Biochemist: The target is a START domain-containing protein from Onchocercidae.

Target sequence: MIKLTEKKKQRNRKRNIDASNDTNNYHHSKYQNETDISSRSSAQIIHSAKSSNFKRPQVTPPTLSESTKWRYIGVCTKYEAEIIVHHLTEFRFYHQWDPSVNLNDIHYLPLTVVYRSSAGDHFHWLVRTMGEIIKNKDTKRKEYKIRSYYIEHSGPSLPTLNELIKCYENRTYNRYGHVDVFRLQ

Starting minibinder: SLKEAISILKNDYGFNEDEIREVLSSFLNEFGLPYFSSPEAPEVSDDGSVDFTKALEKVVKKFLKKKQ

Backbone model:
């Protein structure tokens, strides 16, 4: 559940993160998706779907670095992600699927980092963002503009996911003879 | 919106949960990892900056082609 934020919370970005149940809390679950395209024949929906978002029209995929592409696992459960991360100090990321939630109740898929520490334990953290809601005068729509990505509360915060990942590829924290990429505990 | 995407995949294409996850993985990998995932975004239900349904259709076509 998005505990963190609606509009105003863009101003209070750091504090909302601290409030967290870091876990996906679908339990409170009145999902508020308002628009479900009514089902019709598959072919029509594929063809006639709102192809005309000419106001912000570029379906331009973000350019992912090769490292980012390699580290992304896909949509999987927490435990599937752990199985994929074999090597000590390896980190990957995925969109977390909660198999206990009914398909009709899924509202979002948290972008999550899975990390296997030097001690062999698995850790999962949300990839978080800071940003602001901007009102487009022409479309009257509110858009969320991401200004930065971060994982650790006091760690790097960078404008793109590629940059954030590159930053972590070379980080080390030495603690009691254990060298890890993330600060543990 | 994610709920809309799941409804299309489930109801219009008849995909099961595993197929839905695979299509969503491909979609997110191709069109942007931040989609559906920002806890600070109010809803991400409005993906107007990407032609959401056309992008989804493209991914579904690739998926069906691979299933052969």
């Amino acid at each position: 559940m998005i505990k963190l934020t609606e509009k105003k919370k863009q101003r209070n970005r750091k504090r909302n993160i601290d409030a967290s149940n870091d876990t996906n809390n679908y339990h409170h679950s009145k999902y508020q998706n308002e628009t479900d395209i009514s089902s019709r024949s598959s072919a029509q929906i594929i063809h006639s779907a709102k192809s005309s978002n000419f106001k912000r029209p570029q379906v331009t995929p973000p350019t992912l670095s090769e490292s980012t592409k390699w580290r992304y696992i896909g949509v999987c459960t927490k435990y599937e992600a752990e199985i994929i991360v074999h090597h000590l100090t390896e980190f990957r990321f995925y969109h977390q699927w909660d198999p206990s939630v009914n398909l009709n109740d899924i509202h979002y898929l948290p972008l999550t980092v899975v990390y296997r520490s030097s001690a062999g334990d698995h850790f999962h953290w949300l990839v978080r963002t800071m940003g602001e809601i901007i009102k487009n005068k022409d479309t009257k729509r509110k858009e969320y503009k991401i200004r930065s990505y971060y994982i650790e509360h006091s760690g790097p915060s960078l404008p793109t996911l590629n940059e954030l990942i590159k930053c972590y590829e070379n980080r080390t924290y030495n603690r009691y003879g254990h060298v890890d990429v993330f600060r543990l505990q | 919106s994610l709920k809309e995407a799941i409804s299309i995949l489930k109801n219009d294409y008849g995909f099961n949960e595993d197929e839905i996850r695979e299509v969503l993985s491909s979609f997110l990998n191709e069109f942007g990892l931040p989609y559906f995932s920002s806890p600070e975004a109010p809803e991400v239900s409005d993906d107007g900056s990407v032609d959401f349904t056309k992008a989804l259709e493209k991914v579904v076509k690739k998926f069906l082609k691979k299933k052969q």

Structural biologist: Every structure and binding outcome here is a computer prediction, not a measurement.

Biochemist: What happens to the binder with tyrosine in place of Arg21, and tryptophan in place of both Asn29 and Ser37?

Structural biologist: A predicted loss. In helix 2, Tyr21 trades arginine's salt bridge with target Glu80 for a hydrogen bond, perhaps a poorer match for that charge. Trp29 adds contact with target Lys69, and Trp37 leaves target Leu111 for His95 and Tyr108. No single edit can be blamed.

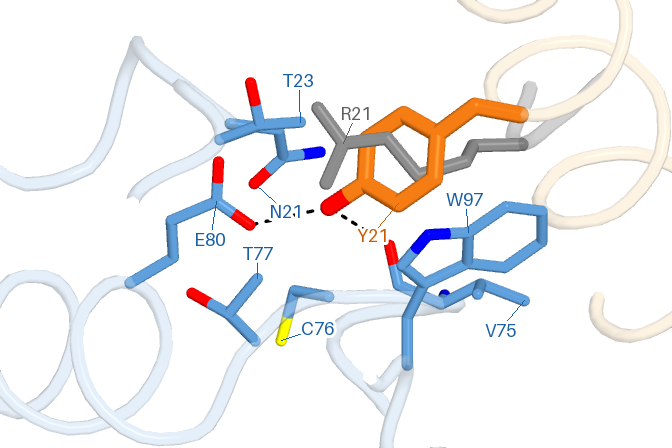
Tyrosine in place of Arg21 near target Val75, Glu80 and Trp97, with the old side chain gray, the new orange and target residues blue. Each close-up shows one of several predicted models, with close polar atoms joined by dashes; the text follows the consensus of the predictions, so the two can differ.

Biochemist: And phenylalanine in place of Leu28, in helix 2?

Structural biologist: Computed binding goes up, making this mutant the incumbent. Leucine packs against target His95; phenylalanine also reaches Tyr72, Val75 and Leu109. Its broad ring probably fills this largely hydrophobic patch more completely.

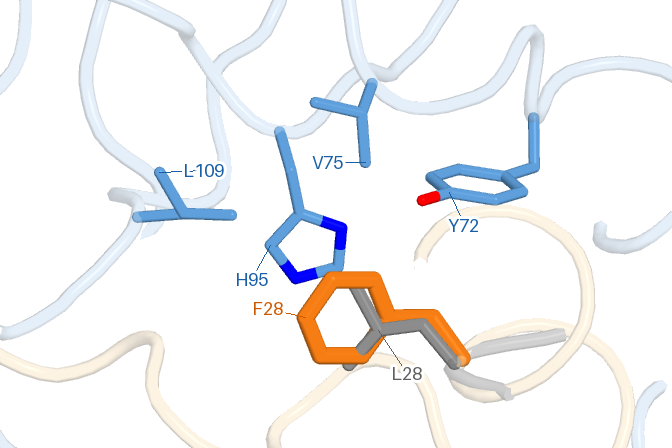
Phenylalanine in place of Leu28 by target Tyr72, Val75, His95 and Leu109, with the old binder overlaid on the new pose.

Biochemist: What about lysine in place of Arg21, threonine in place of Ser38 and leucine in place of Gly48?

Structural biologist: No predicted change, so the incumbent stays. Lysine, also long and positive, preserves the bridge to target Glu80 and the packing on Val75 and Trp97. Thr38 replaces a hydrogen bond to target Thr129 with packing there and on Tyr144. Leu48 finds no lasting partner.

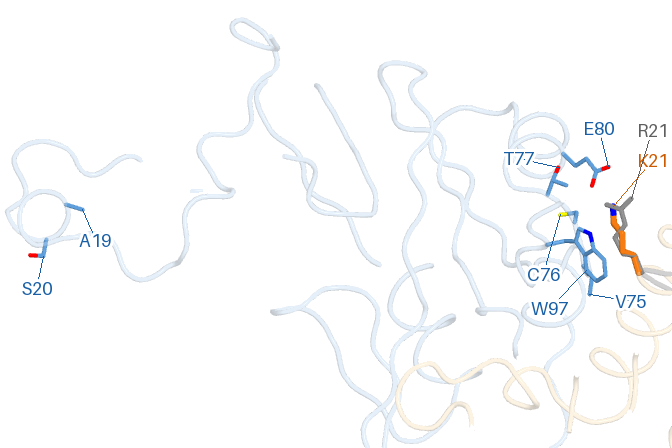
Lysine in place of Arg21, with target Val75, Glu80 and Trp97.

Biochemist: Arginine in place of Glu22?

Structural biologist: The calculation is indifferent, and the edit is dropped. Neither side chain settles against the target, which may explain why this helix 2 position tolerates a charge reversal.

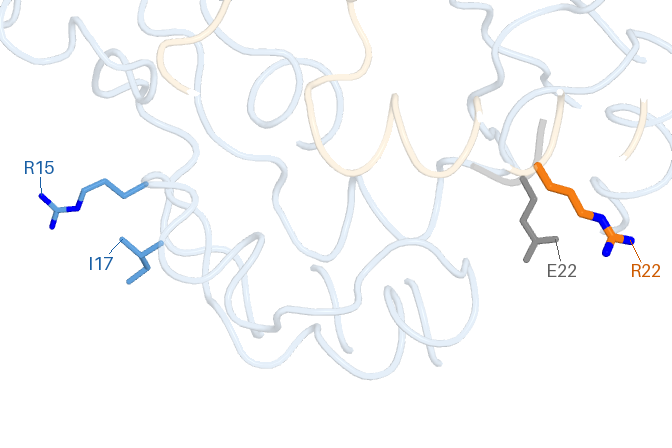
Arginine in place of Glu22, with target Arg15 and Ile17.

Biochemist: How about leucine in place of Ser1, tyrosine in place of Arg21 and asparagine in place of Phe31?

Structural biologist: A large predicted loss. Tyr21 again gives up the salt bridge to target Glu80, and now the packing on Val75 too. Asn31 loses a faint touch on target Pro61, while position 1 stays free. The missing charge is a suspect, though the edits aren't separable.

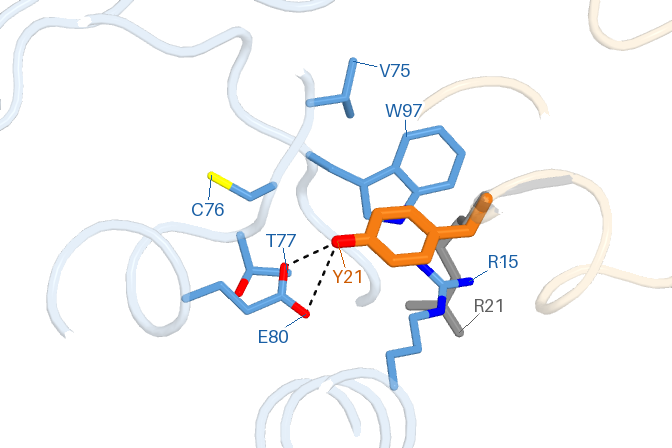
Tyrosine in place of Arg21 near target Arg15, Glu80 and Trp97, with the old binder overlaid on the new pose.

Biochemist: Glutamine in place of Leu33, valine in place of Tyr35 and serine in place of Ala41?

Structural biologist: These are expected to hurt. The loop's Leu33 nestles among target Leu64, Tyr72, His95 and Leu161, its backbone hydrogen-bonding to His95. Glutamine keeps none of this, plausibly because a polar amide suits that greasy site poorly. Val35 picks up target Tyr149, and Ser41 stays on Tyr144.

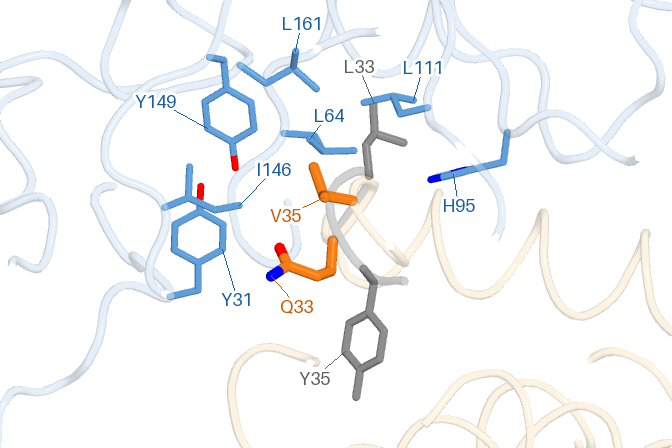
Glutamine in place of Leu33 and valine in place of Tyr35, with target Leu64, His95, Tyr149 and Leu161.

Biochemist: Leucine in place of Phe28, methionine in place of Phe31 and glutamate in place of Lys66?

Structural biologist: Computed binding goes down. Leu28 holds target Tyr72 and His95 but releases Val75 and Leu109, the clearest change among the edited residues. Met31 grazes target Pro61 as phenylalanine does, and position 66, in helix 4, remains unengaged.

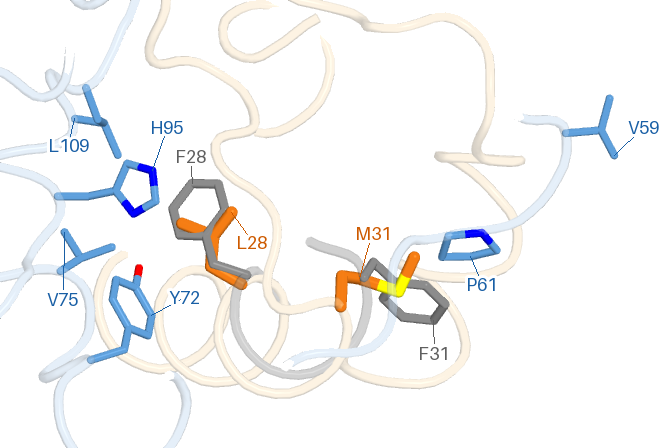
Leucine in place of Phe28 and methionine in place of Phe31, with target Pro61, Tyr72, Val75, His95 and Leu109.

Biochemist: Isoleucine in place of Glu17?

Structural biologist: Predicted affinity holds level, leaving the incumbent in place. This helix 2 residue loses its hydrogen bond to target Trp97 but still lies against the ring. The bond may be dispensable, or hydrophobic contact may compensate.

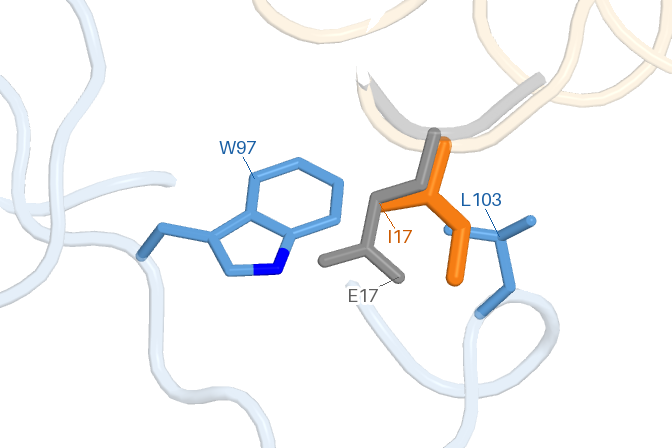
Isoleucine in place of Glu17, with target Trp97 and Leu103.

Biochemist: Lysine in place of Arg21, alanine in place of Pro42 and leucine in place of Thr53?

Structural biologist: The calculation favors this mutant, and all three edits carry forward. Lys21 retains arginine's contacts, Ala42 in helix 3 brushes target His107 and Tyr108, and Leu53 has no steady target partner. The binder shifts, bringing its Ile6 and Ile20 onto target Trp97, so the benefit may be indirect.

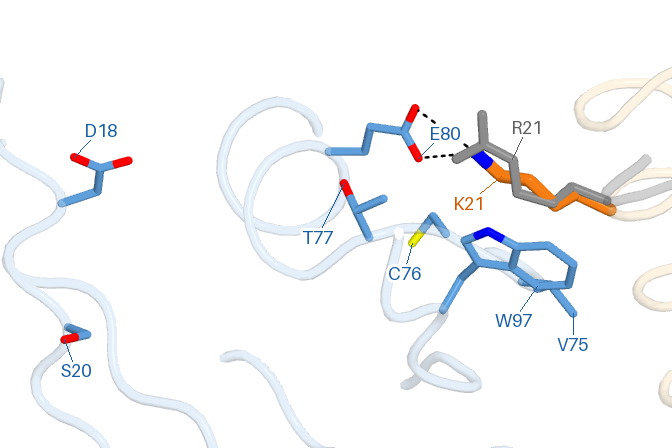
Lysine in place of Arg21, with target Val75, Glu80 and Trp97.

Biochemist: Methionine in place of Phe28, phenylalanine in place of Tyr35 and aspartate in place of Glu40?

Structural biologist: The set is expected to reduce affinity. Flexible Met28 misses target Val75 and Leu109, as leucine does, suggesting the ring fits better. Phe35 gains a backbone hydrogen bond to target His95, and the shorter Asp40 still meets Tyr144.

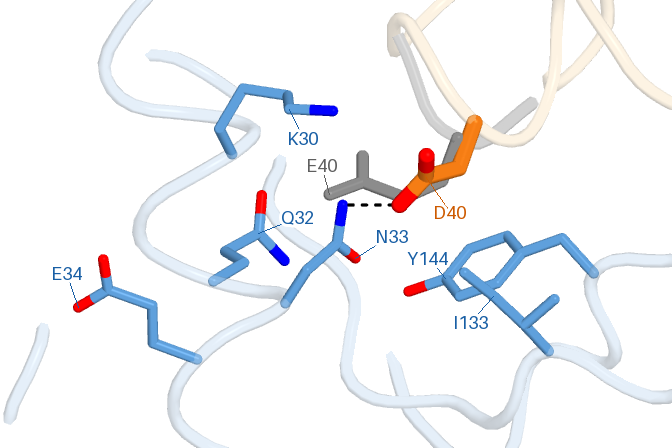
Aspartate in place of Glu40, with target Ile133 and Tyr144.

Biochemist: Alanine in place of Val44, in helix 3?

Structural biologist: Computed binding is essentially unchanged, so the edit isn't kept. Alanine lets go of target Ile133 and Lys142 while staying on Glu143 and Tyr144. A methyl group seems sufficient against this strand.

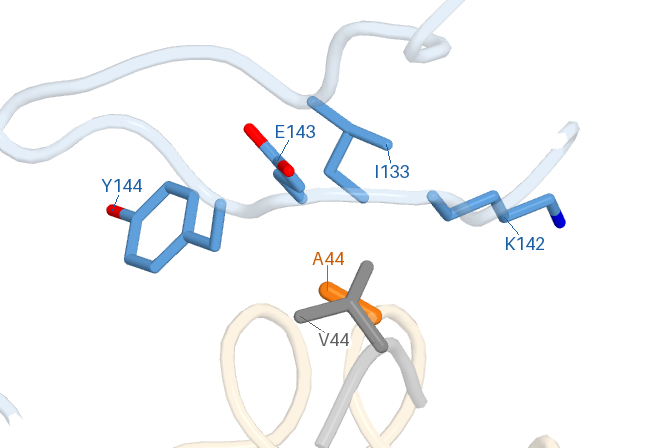
Alanine in place of Val44, with target Ile133, Lys142, Glu143 and Tyr144.

Biochemist: Leucine in place of Phe28, with alanine in place of both Ser37 and Val44?

Structural biologist: A predicted tie, and the incumbent stands. Ala37 skims the same target surface as serine, and Ala44 loses target Ile133. Leu28 retreats to target His95 alone; the contacts don't explain why no penalty follows. The ring's advantage may depend on context.

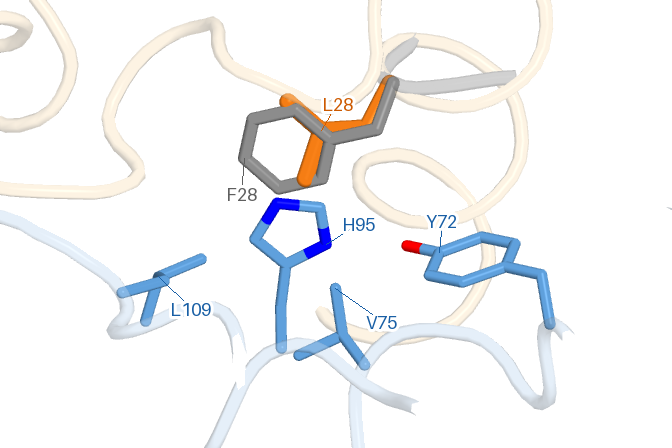
Leucine in place of Phe28, with target Tyr72, Val75, His95 and Leu109.

Biochemist: Serine in place of Pro34, alanine in place of Val44 and glutamate in place of Val50?

Structural biologist: A predicted gain, and a new incumbent. Ser34 loosens contact with target Ile146 and Tyr149, Ala44 leaves target Ile133, and Glu50 only grazes target Ser51. However, binder Glu43 now reaches Ile133, and binder Ser37 forms a backbone hydrogen bond with target Leu111. Removing proline's constraint might let the loop settle, but that edit isn't isolated.

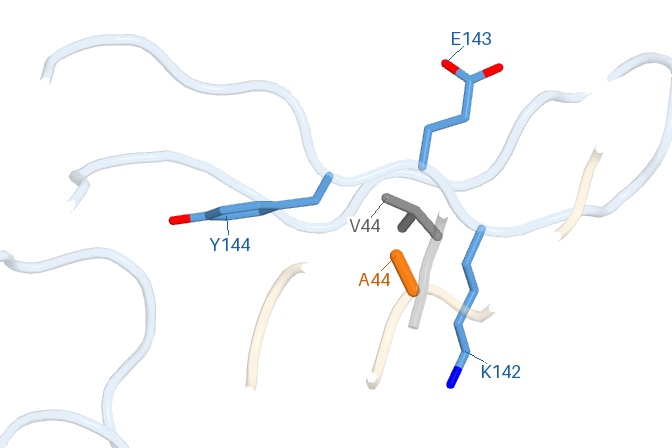
Alanine in place of Val44 by target Lys142, Glu143 and Tyr144, with the old binder overlaid on the new pose.

Biochemist: Tryptophan in place of Phe36, threonine in place of Ala42 and tyrosine in place of Ala44?

Structural biologist: The calculation disfavors them. Trp36 keeps the backbone bond to target Leu109, Thr42 still skims target His107 and Tyr108, and Tyr44 adds target Ile133. Yet the binder adopts a different pose, perhaps to accommodate the extra bulk.

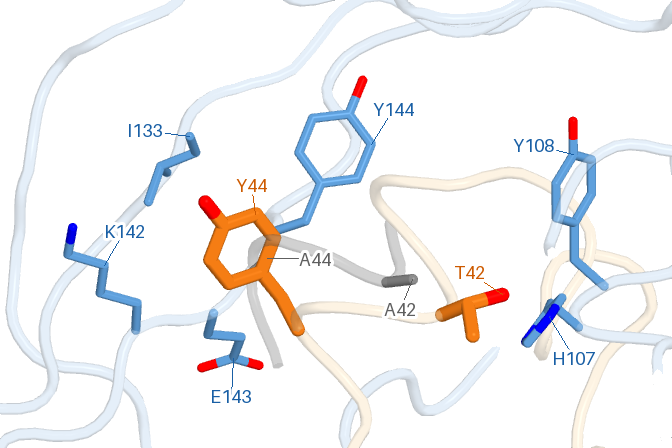
Tyrosine in place of Ala44 and threonine in place of Ala42, with target His107, Tyr108, Ile133 and Tyr144.

Biochemist: Glycine in place of Glu40?

Structural biologist: It is expected to hurt. Glutamate rests against target Tyr144, which glycine hardly reaches, and binder Ser37 loses its backbone bond to target Leu111. Glycine probably both removes useful packing and loosens helix 3.

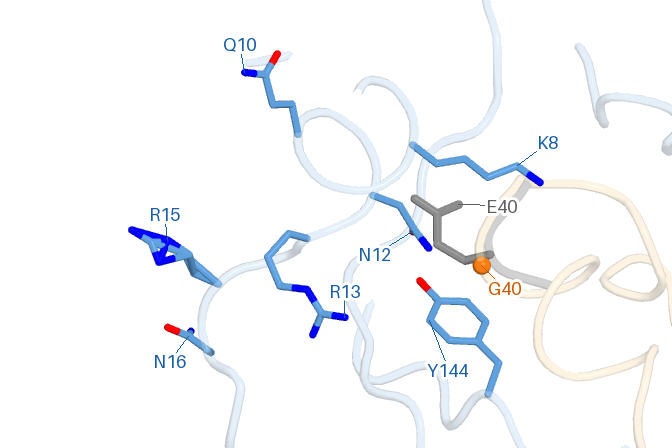
Glycine in place of Glu40, with target Tyr144, Arg13 and Arg15.

Biochemist: Glutamate in place of Asp46, with leucine in place of both Asn29 and Gly48?

Structural biologist: They are expected to enhance affinity, and are kept. Leu29 extends asparagine's contact with target Tyr72 to Lys69, whose hydrocarbon stem may suit it, although tryptophan reaches both in a disfavored mutant. Glu46 stays free, and Leu48 brushes target Arg141. Binder Glu43 gains a salt bridge with target Lys142 as binder Asp47 loses one with Arg141. The credit can't be divided.

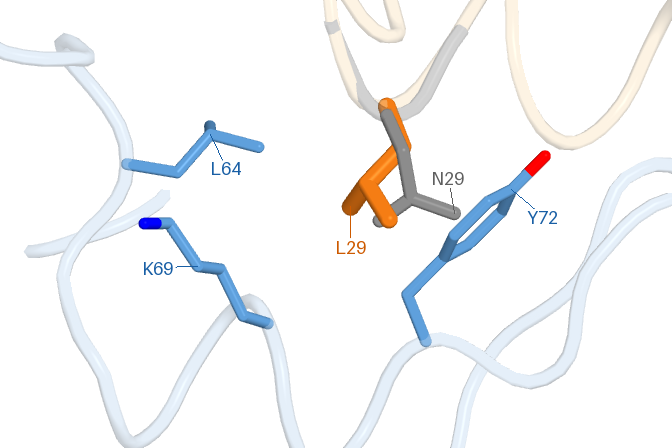
Leucine in place of Asn29 by target Leu64, Lys69 and Tyr72, with the old binder overlaid on the new pose.

Biochemist: Which design comes out best overall?

Structural biologist: That last mutant, with a confidently modelled interface and a large predicted gain over the start.

Final sequence: SLKEAISILKNDYGFNEDEIKEVLSSFFLEFGLSYFSSPEAAEASEDLSEDFLKALEKVVKKFLKKKQ

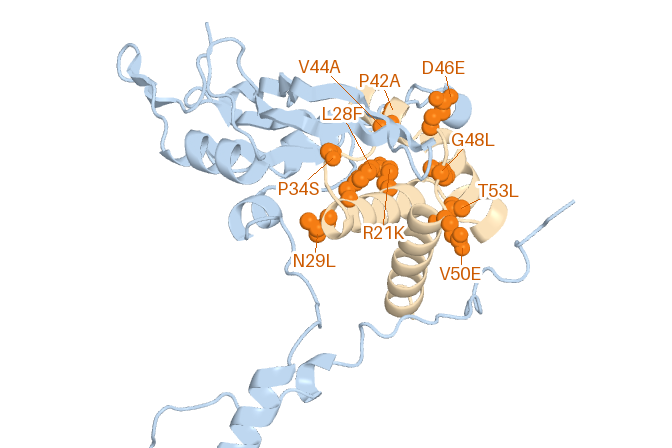
The final complex, with the target pale blue, the binder pale orange and side chains that differ from the start as orange spheres.

Biochemist: What does this target want from a binder?

Structural biologist: The predictions favor a hydrophobic center: phenylalanine at binder position 28 against target Tyr72, Val75, His95 and Leu109, with leucines at 29 and 33 around target Tyr72. Position 21 appears to suit a long, positive side chain facing target Glu80. Binder Leu2 and Ile6, never varied, cover target Ile106 and its neighbors, while the backbone at 36 and 37 pairs with target Leu109 and Leu111. In helix 3, glutamates at 40 and 43 meet target Tyr144 and Lys142, and alanine suffices at 44.

The calculation disfavors glycine at 40. On the weaker evidence of combined edits, it also argues against tyrosine at 21, glutamine at 33 and added bulk across 36, 42 and 44.